Tuning a minibinder for a formyl transferase domain

The target, a formyl transferase N-terminal domain-containing protein from Rhodobacterales: MSKNEPFRVAVIGCSWLAAEVLRRLAGEGYALALLTEPEDKAAKAAAEALGIPCAVKPRRLPLLSADLPWRPDLVVSVHSFRIVPPWFIEWSRLGAIGYHPSLLPEYKGRHAIRDCLADGRRITGGSVYWLSAEIDGGPVVAADGRRLRRAVQVLPGESALQLWRRALAPLGARLILTAVKANSCNERLTPL

The starting design, a 63-residue minibinder: LETPDTKEELEEIIEENKEELRELSKEIRQTPKGSEEQKAYIQSFQNAMEAYQFLMKEYDAKN

In silico complex, binder last:
């Protein structure tokens, strides 16, 4: 890391969750950038309001390093249907983290909330994990020796969308902020 | 599909949610009373507490 340079976070994602992650990170002294999709409104609006550089790219087009204004220290992939390729993860100095709406390792697939509800589960949760080349992803991110995942109760009669809005999306924003702080805080402990 | 129903797995999740409750208690105290931000933290605390209480019942049932 360059001396006295801010910690660089690139957010790849869409919708309320990406917007909320940007809003929460904006006050923390990071350099931020957003990569989003043409159809997105929420994350783009948040980036514009906060003065954050924003790249817009259709999800089917491959990521390029030129899509970001600089090499990130950390990539945050949230609410994104875009594939983040292994070379892009490796190009990021500390790699990439994502949010999954389950208590990993349970319900690893892309329909985690729906599958949890179909099984009649009363407890679910959300987890922050390291992206990897493996289809199932990497390990759950740890902070202070504990995994960054938390349980929430499924309320009677909740739909997947209701559960997401009430609990899983707000949890994701909190857990991502914790993960970013943990990784940036260790870097900032180095004396000048 | 596997569920987190061993006592050891439940203990881990319980401890993780106790940390969540502590963190949210701090956020609630530090947020202006009655603000929309504080209301959101209180809802998150309730979600974590409900999960914690349910998990403790599951844990006790495995004794």
């Amino acid at each position: 890391m360059s001396k006295n340079e801010p910690f660089r976070v690139a957010v790849i994602g869409c919708s309320w969750l990406a917007a909320e992650v940007l809003r929460r990170l904006a006050g923390e002294g990071y350099a931020l950038a957003l990569l989003t999709e043409p159809e997105d409104k929420a994350a783009k609006a948040a980036a514009e309001a906060l003065g954050i550089p924003c790249a817009v790219k259709p999800r089917r087009l491959p990521l390029l390093s030129a899509d970001l204004p600089w090499r990130p220290d950390l990539v945050v992939s949230v609410h994104s249907f875009r594939i983040v390729p292994p070379w892009f993860i490796e190009w990021s100095r500390l790699g990439a983290i994502g949010y999954h709406p389950s208590l990993l390792p349970e319900y690893k697939g892309r329909h985690a909330i729906r599958d949890c509800l179909a099984d009649g589960r009363r407890i679910t949760g959300g987890s922050v994990y390291w992206l990897s080349a493996e289809i199932d992803g990497g390990p759950v991110v740890a902070a202070d020796g504990r995994r960054l995942r938390r349980a929430v109760q499924v309320l009677p009669g909740e739909s997947a969308l209701q559960l997401w809005r009430r609990a899983l999306a707000p949890l994701g924003a909190r857990l991502i902020l914790t993960a970013v702080k943990a990784n940036s805080c260790n870097e900032r402990l180095t004396p000048l | 599909l596997e569920t987190p129903d061993t006592k050891e797995e439940l203990e881990e999740i319980i401890e993780e949610n106790k940390e969540e409750l502590r963190e949210l208690s701090k956020e609630i105290r530090q947020t202006p009373k009655g603000s929309e931000e504080q209301k959101a933290y209180i809802q998150s605390f309730q979600n974590a507490m409900e999960a914690y209480q349910f998990l403790m019942k599951e844990y006790d049932a495995k004794n």

The binder lays two helices across an arginine-rich site. Helix 1 meets target R147, R149, R150, A151 and R174, while helix 2 rests on target R122, I123 and the strand from A151 to Q153. All structures and outcomes here are computed, and none has been checked by experiment. Each variant is compared with the reference, the best design up to that point.

Problem: Binder E16, in helix 1, forms salt bridges with target R147 and R149 and a backbone hydrogen bond to R150. Is it true that E16R is predicted to bind more poorly than the starting design?

Solution: Yes, predicted binding is weaker, and the variant has no reliable placement on the target. Reversing the charge probably turns attraction to the arginines into repulsion.

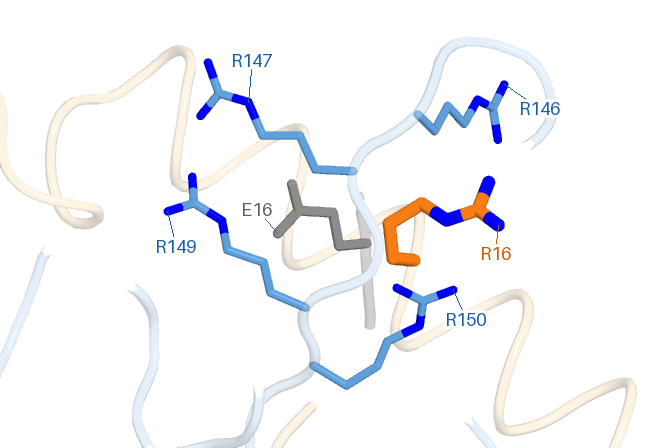
E16R near target R146, R147, R149 and R150, with the old side chain in gray, the new one in orange and target residues in blue. Dashes in these pictures mark polar contacts in a single prediction; the discussion ignores those that don't recur across predictions.

Problem: In helix 1, binder I13 grazes target L103, R149 and A151, and binder L24 rests against target R174. Is I13M with L24F predicted to improve on the reference?

Solution: No, it is a large step backward, and the binder's position becomes uncertain. A ring may fit poorly against R174, but either mutation could be responsible.

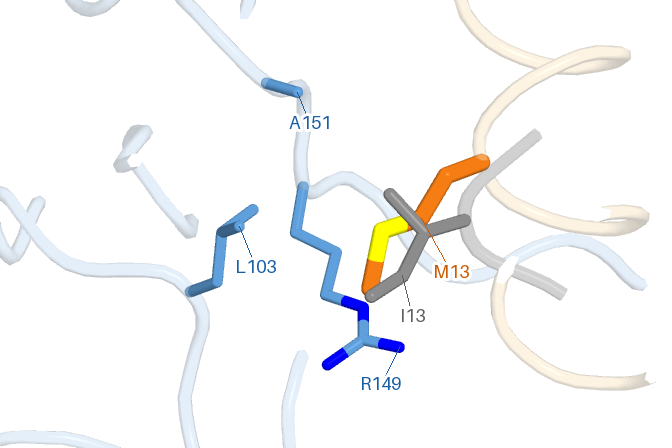
I13M beside target L103, R149 and A151.

Problem: Binder E15, in helix 1, only brushes target R146, while its neighbor E16 pairs with target R147 and R149. Is predicted binding enhanced by E15Y with E16W?

Solution: No, it is diminished. Y15 lies against target D144 and R146 and hydrogen bonds to D144. W16 spreads over target A143, R146, L148, R150 and T178 and hydrogen bonds to the backbone of R147. All this added contact apparently fails to repay the lost salt bridges and negative charge.

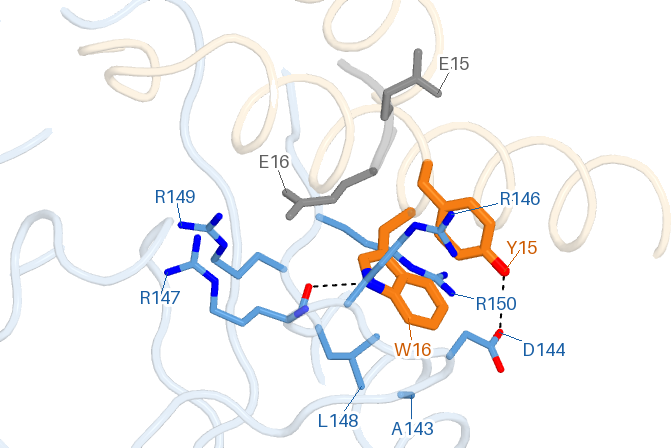
E15Y and E16W with target A143, D144 and R146 through R150.

Problem: Binder T3 sits in the N-terminal loop, just within reach of target R121. Would T3S help or hurt the modelled interaction?

Solution: Neither, really, so T3 stays. S3 hydrogen bonds to target E106, while binder D5 comes near that same acidic residue. The two effects may cancel, or this loop position may matter little.

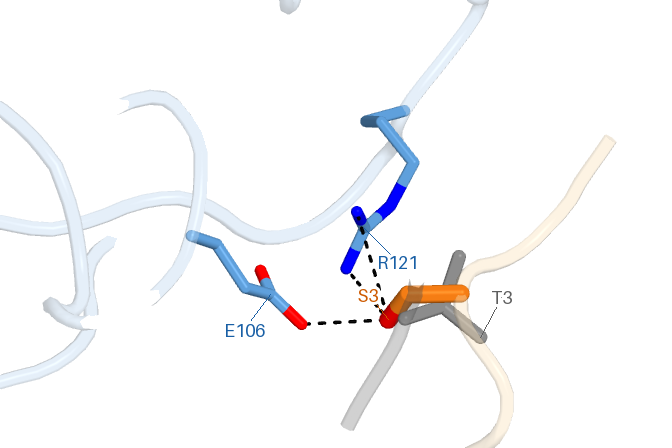
T3S near target E106 and R121.

Problem: E15W changes only the binder glutamate that skims target R146. Is this variant expected to be a poorer binder than the reference?

Solution: Yes, it is predicted to be poorer, and no dependable complex emerges. So faint a contact does not explain the loss, though E15 may offer longer-range attraction to the positive site.

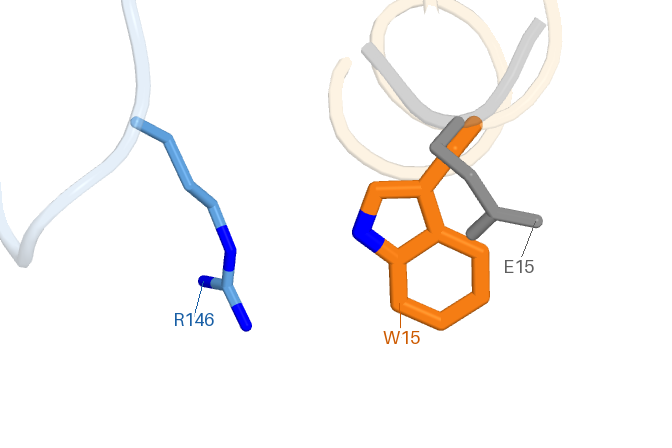
E15W next to target R146.

Problem: In helix 1, binder E16 pairs with target R147 and R149, and binder E20 with target R150 and R174. Would a colleague be justified in expecting weaker binding from E16R with E20L?

Solution: Yes, predicted binding is far weaker, with no settled binding mode. The drop exceeds that of E16R alone, which suggests that the salt bridges of E20 make their own contribution.

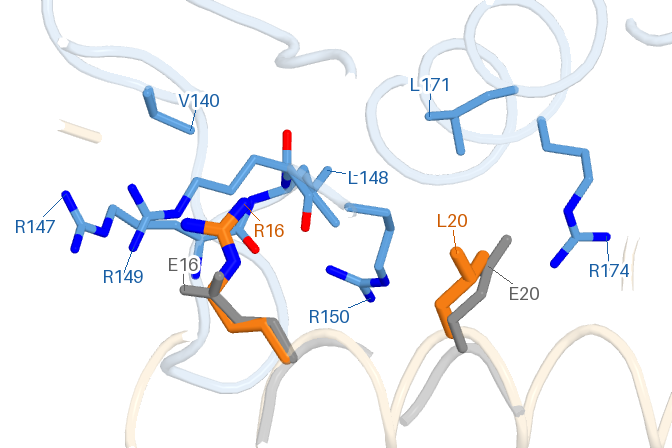
E16R and E20L laid onto the earlier design's pose, near target R147, R149, R150 and R174.

Problem: Binder I13 makes only glancing contact with target L103, R149 and A151. Is I13F predicted to be an improvement?

Solution: Yes, and this variant becomes the reference. F13 presses against target L103 and R149, probably because its larger ring fills space that isoleucine leaves open. Elsewhere, binder D5 gains a salt bridge with target R121, although both it and binder E9 now sit near the like charge of target E106.

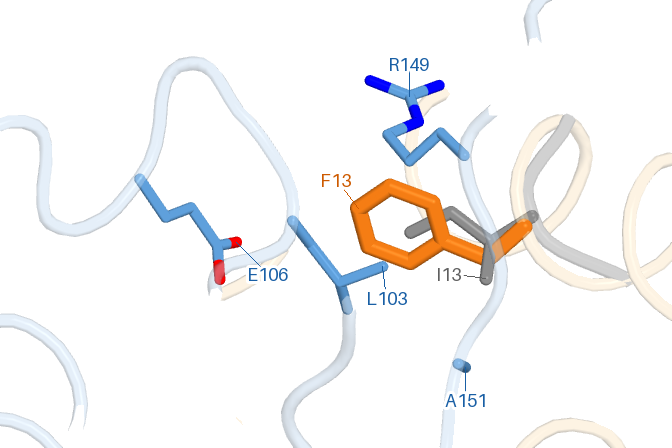
I13F among target L103, E106, R149 and A151.

Problem: In the reference, which now carries I13F, binder E23 in helix 1 forms a salt bridge with target R150. Does E23Q enhance predicted binding?

Solution: No, it diminishes it. Q23 makes only faint contact with target R150 and R174. Glutamine is about the size of glutamate but neutral, so the missing charge is the likely cause.

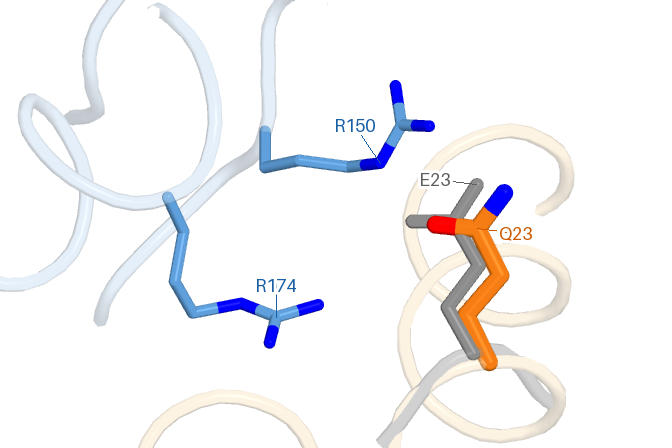
E23Q beside target R150 and R174.

Problem: Binder N17, in helix 1, sits against target A151 and hydrogen bonds to its backbone. Binder L55, in helix 2, leans on target I123. Is the variant with N17Y and L55T predicted to be a poorer binder?

Solution: Yes, far poorer, and it cannot be placed with confidence. Tyrosine may be too bulky to keep the hydrogen bond, and threonine too short to cover I123, but their effects cannot be separated here.

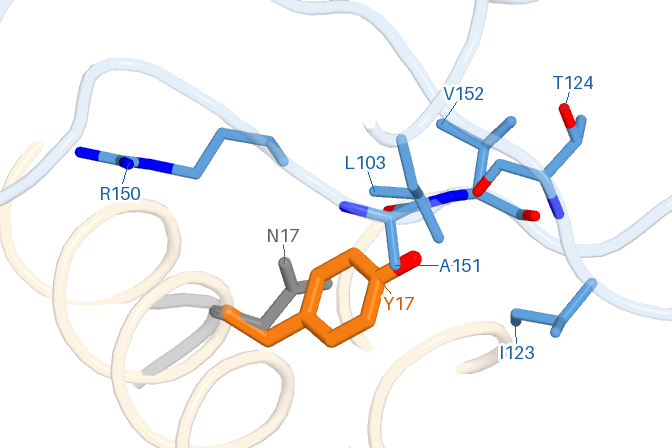
N17Y laid onto the earlier design's pose, near target L103, I123, A151 and V152.

Problem: In the current reference, binder E16 forms a salt bridge with target R149 and a backbone hydrogen bond to R150. Would E16W alone help or hurt?

Solution: It is predicted to hurt badly, leaving no trustworthy docked arrangement. Tryptophan removes the negative charge without adding a positive one, so this position appears to need more than the absence of repulsion. The charge and modest size of glutamate may both count.

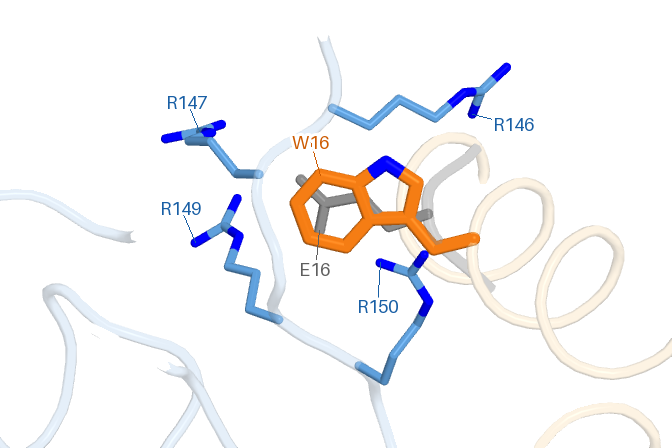
E16W near target R146, R147, R149 and R150.

Problem: Binder F13 lies against target L103 and R149. Is it fair to expect F13D to bind more poorly than the reference?

Solution: Yes, predicted binding falls sharply, and the complex is no longer well defined. An aspartate could in principle pair with R149, but it offers L103 little nonpolar surface and may be repelled by target E106. Even on this positive site, an acid does not seem to suit every position.

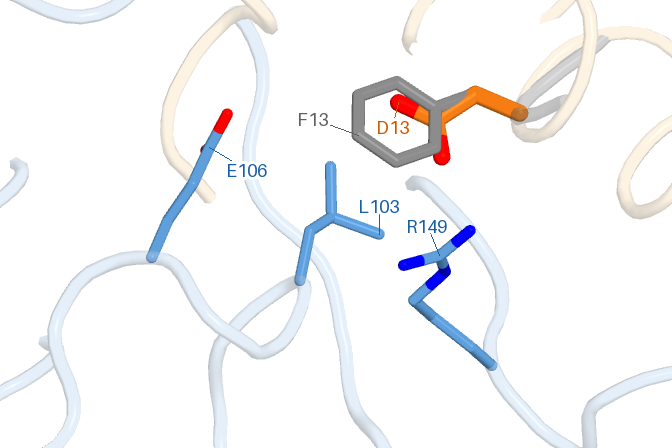
F13D laid onto the earlier design's pose, with target L103, E106 and R149.

Problem: Binder E16 pairs with target R149, and binder L24 rests on target R174. Does the prediction rate E16Y with L24D as an improvement?

Solution: No, it is a major step backward, without a convincing fit to the target. The loss is consistent with the other replacements of E16. Aspartate may also give up the packing of leucine, though its share is unknown.

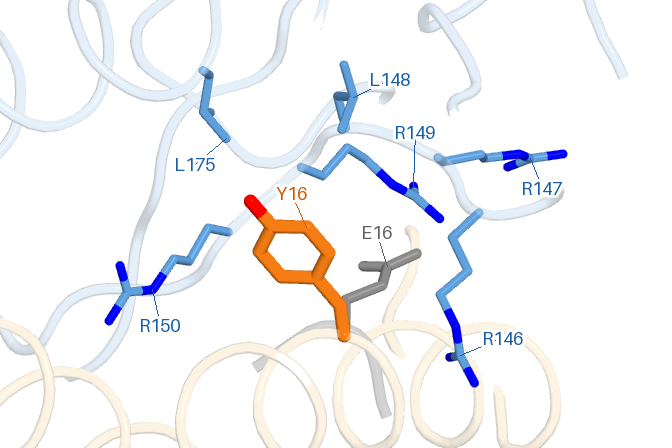
E16Y with target R146 through R150 and L175.

Problem: L24Y changes only the binder leucine that lies against target R174. Is modelled binding enhanced?

Solution: No, it is greatly diminished, and where the binder sits becomes unclear. This spot may have too little room for an aromatic ring, which would also fit the variant containing L24F.

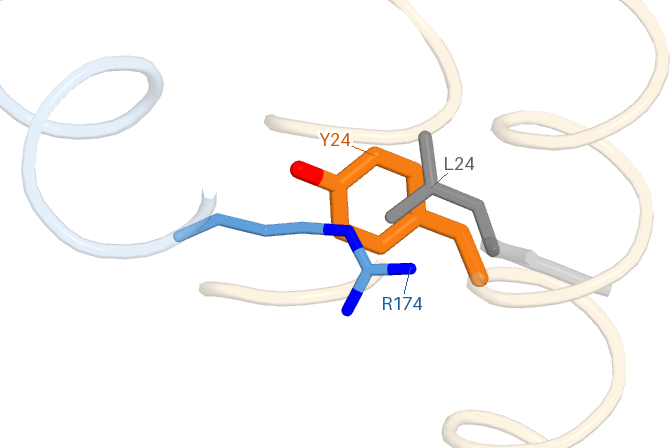
L24Y next to target R174.

Problem: Binder E50, in helix 2, lightly touches target Q153 and L155. Is E50Q predicted to be a poorer binder than the reference?

Solution: No, it is predicted to be a better one, and E50Q joins I13F in the reference. Q50 still only grazes those residues, along with target R166, so the contacts do not explain the gain. One possibility is that a neutral amide is easier than a charge to shield from water at the interface.

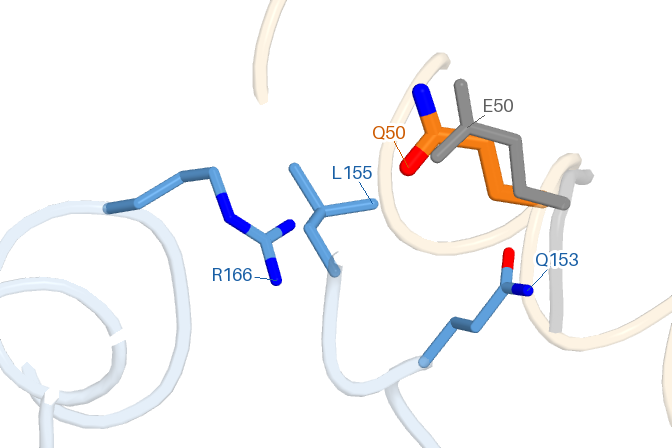
E50Q near target Q153, L155 and R166.

Problem: Binder R22, in helix 1, sits near the like charge of target R146. Binder Y41, in helix 2, brushes target R24 and R174. Would R22M with Y41L help or hurt?

Solution: The pair is predicted to help, and both mutations are kept. M22 has no lasting contact with the target, and L41 only skims R174. Elsewhere, binder E19 gains a salt bridge with target R150, and binder E27 with target R174. Less repulsion at 22 or less bulk at 41 may let helix 1 settle in, but neither mutation is tested alone.

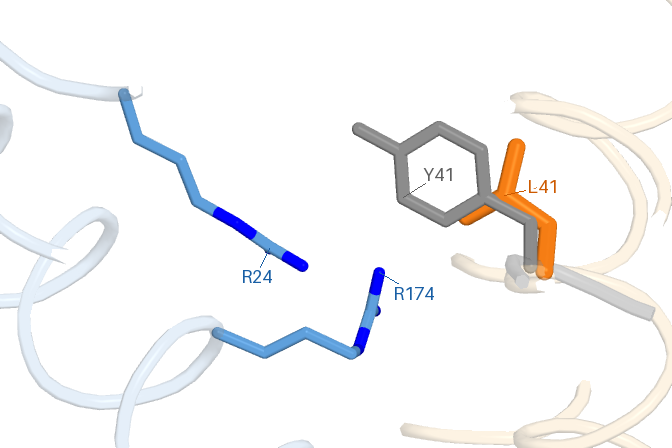
Y41L beside target R24 and R174.

The best design overall carries I13F, R22M, Y41L and E50Q. It has a confidently modelled interface and is predicted to bind far better than the start.

Its sequence: LETPDTKEELEEFIEENKEELMELSKEIRQTPKGSEEQKALIQSFQNAMQAYQFLMKEYDAKN

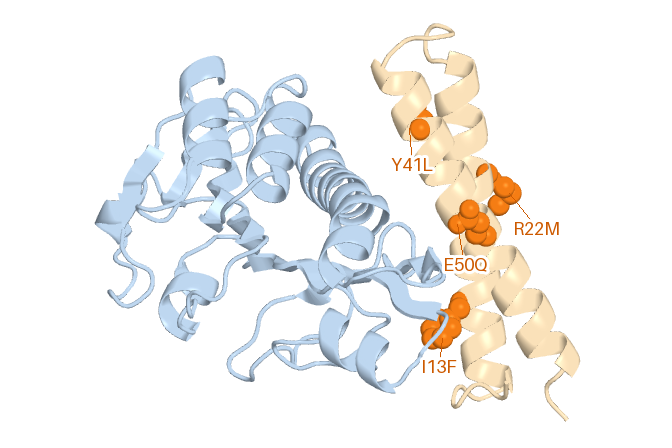
The whole final complex, with the target in pale blue, the binder in pale orange and the side chains that differ from the start as orange spheres.

Against this target, the predictions favor an acidic helix 1 facing the arginines. Binder E12, E16, E19, E20 and E27 form salt bridges across target R146, R147, R149, R150 and R174, with the strongest evidence for glutamate at 16. Single mutations also support keeping binder E15 and E23, while neutral glutamine is preferred at 50.

Among those charges, the predictions favor nonpolar side chains of suitable size: phenylalanine at binder position 13 against target L103 and R149, and leucine at 24 against target R174. On helix 2, binder A51, F54 and L55 cover the patch around target I123 and V152, while binder N17 and N47 hydrogen bond to target A151 and R166, respectively. None of these last positions is tested on its own.

The changes to avoid, by the same predictions, are a positive or aromatic residue at binder position 16, an aromatic ring at 24, aspartate at 13, tryptophan at 15, loss of the charge at 23, and N17Y combined with L55T.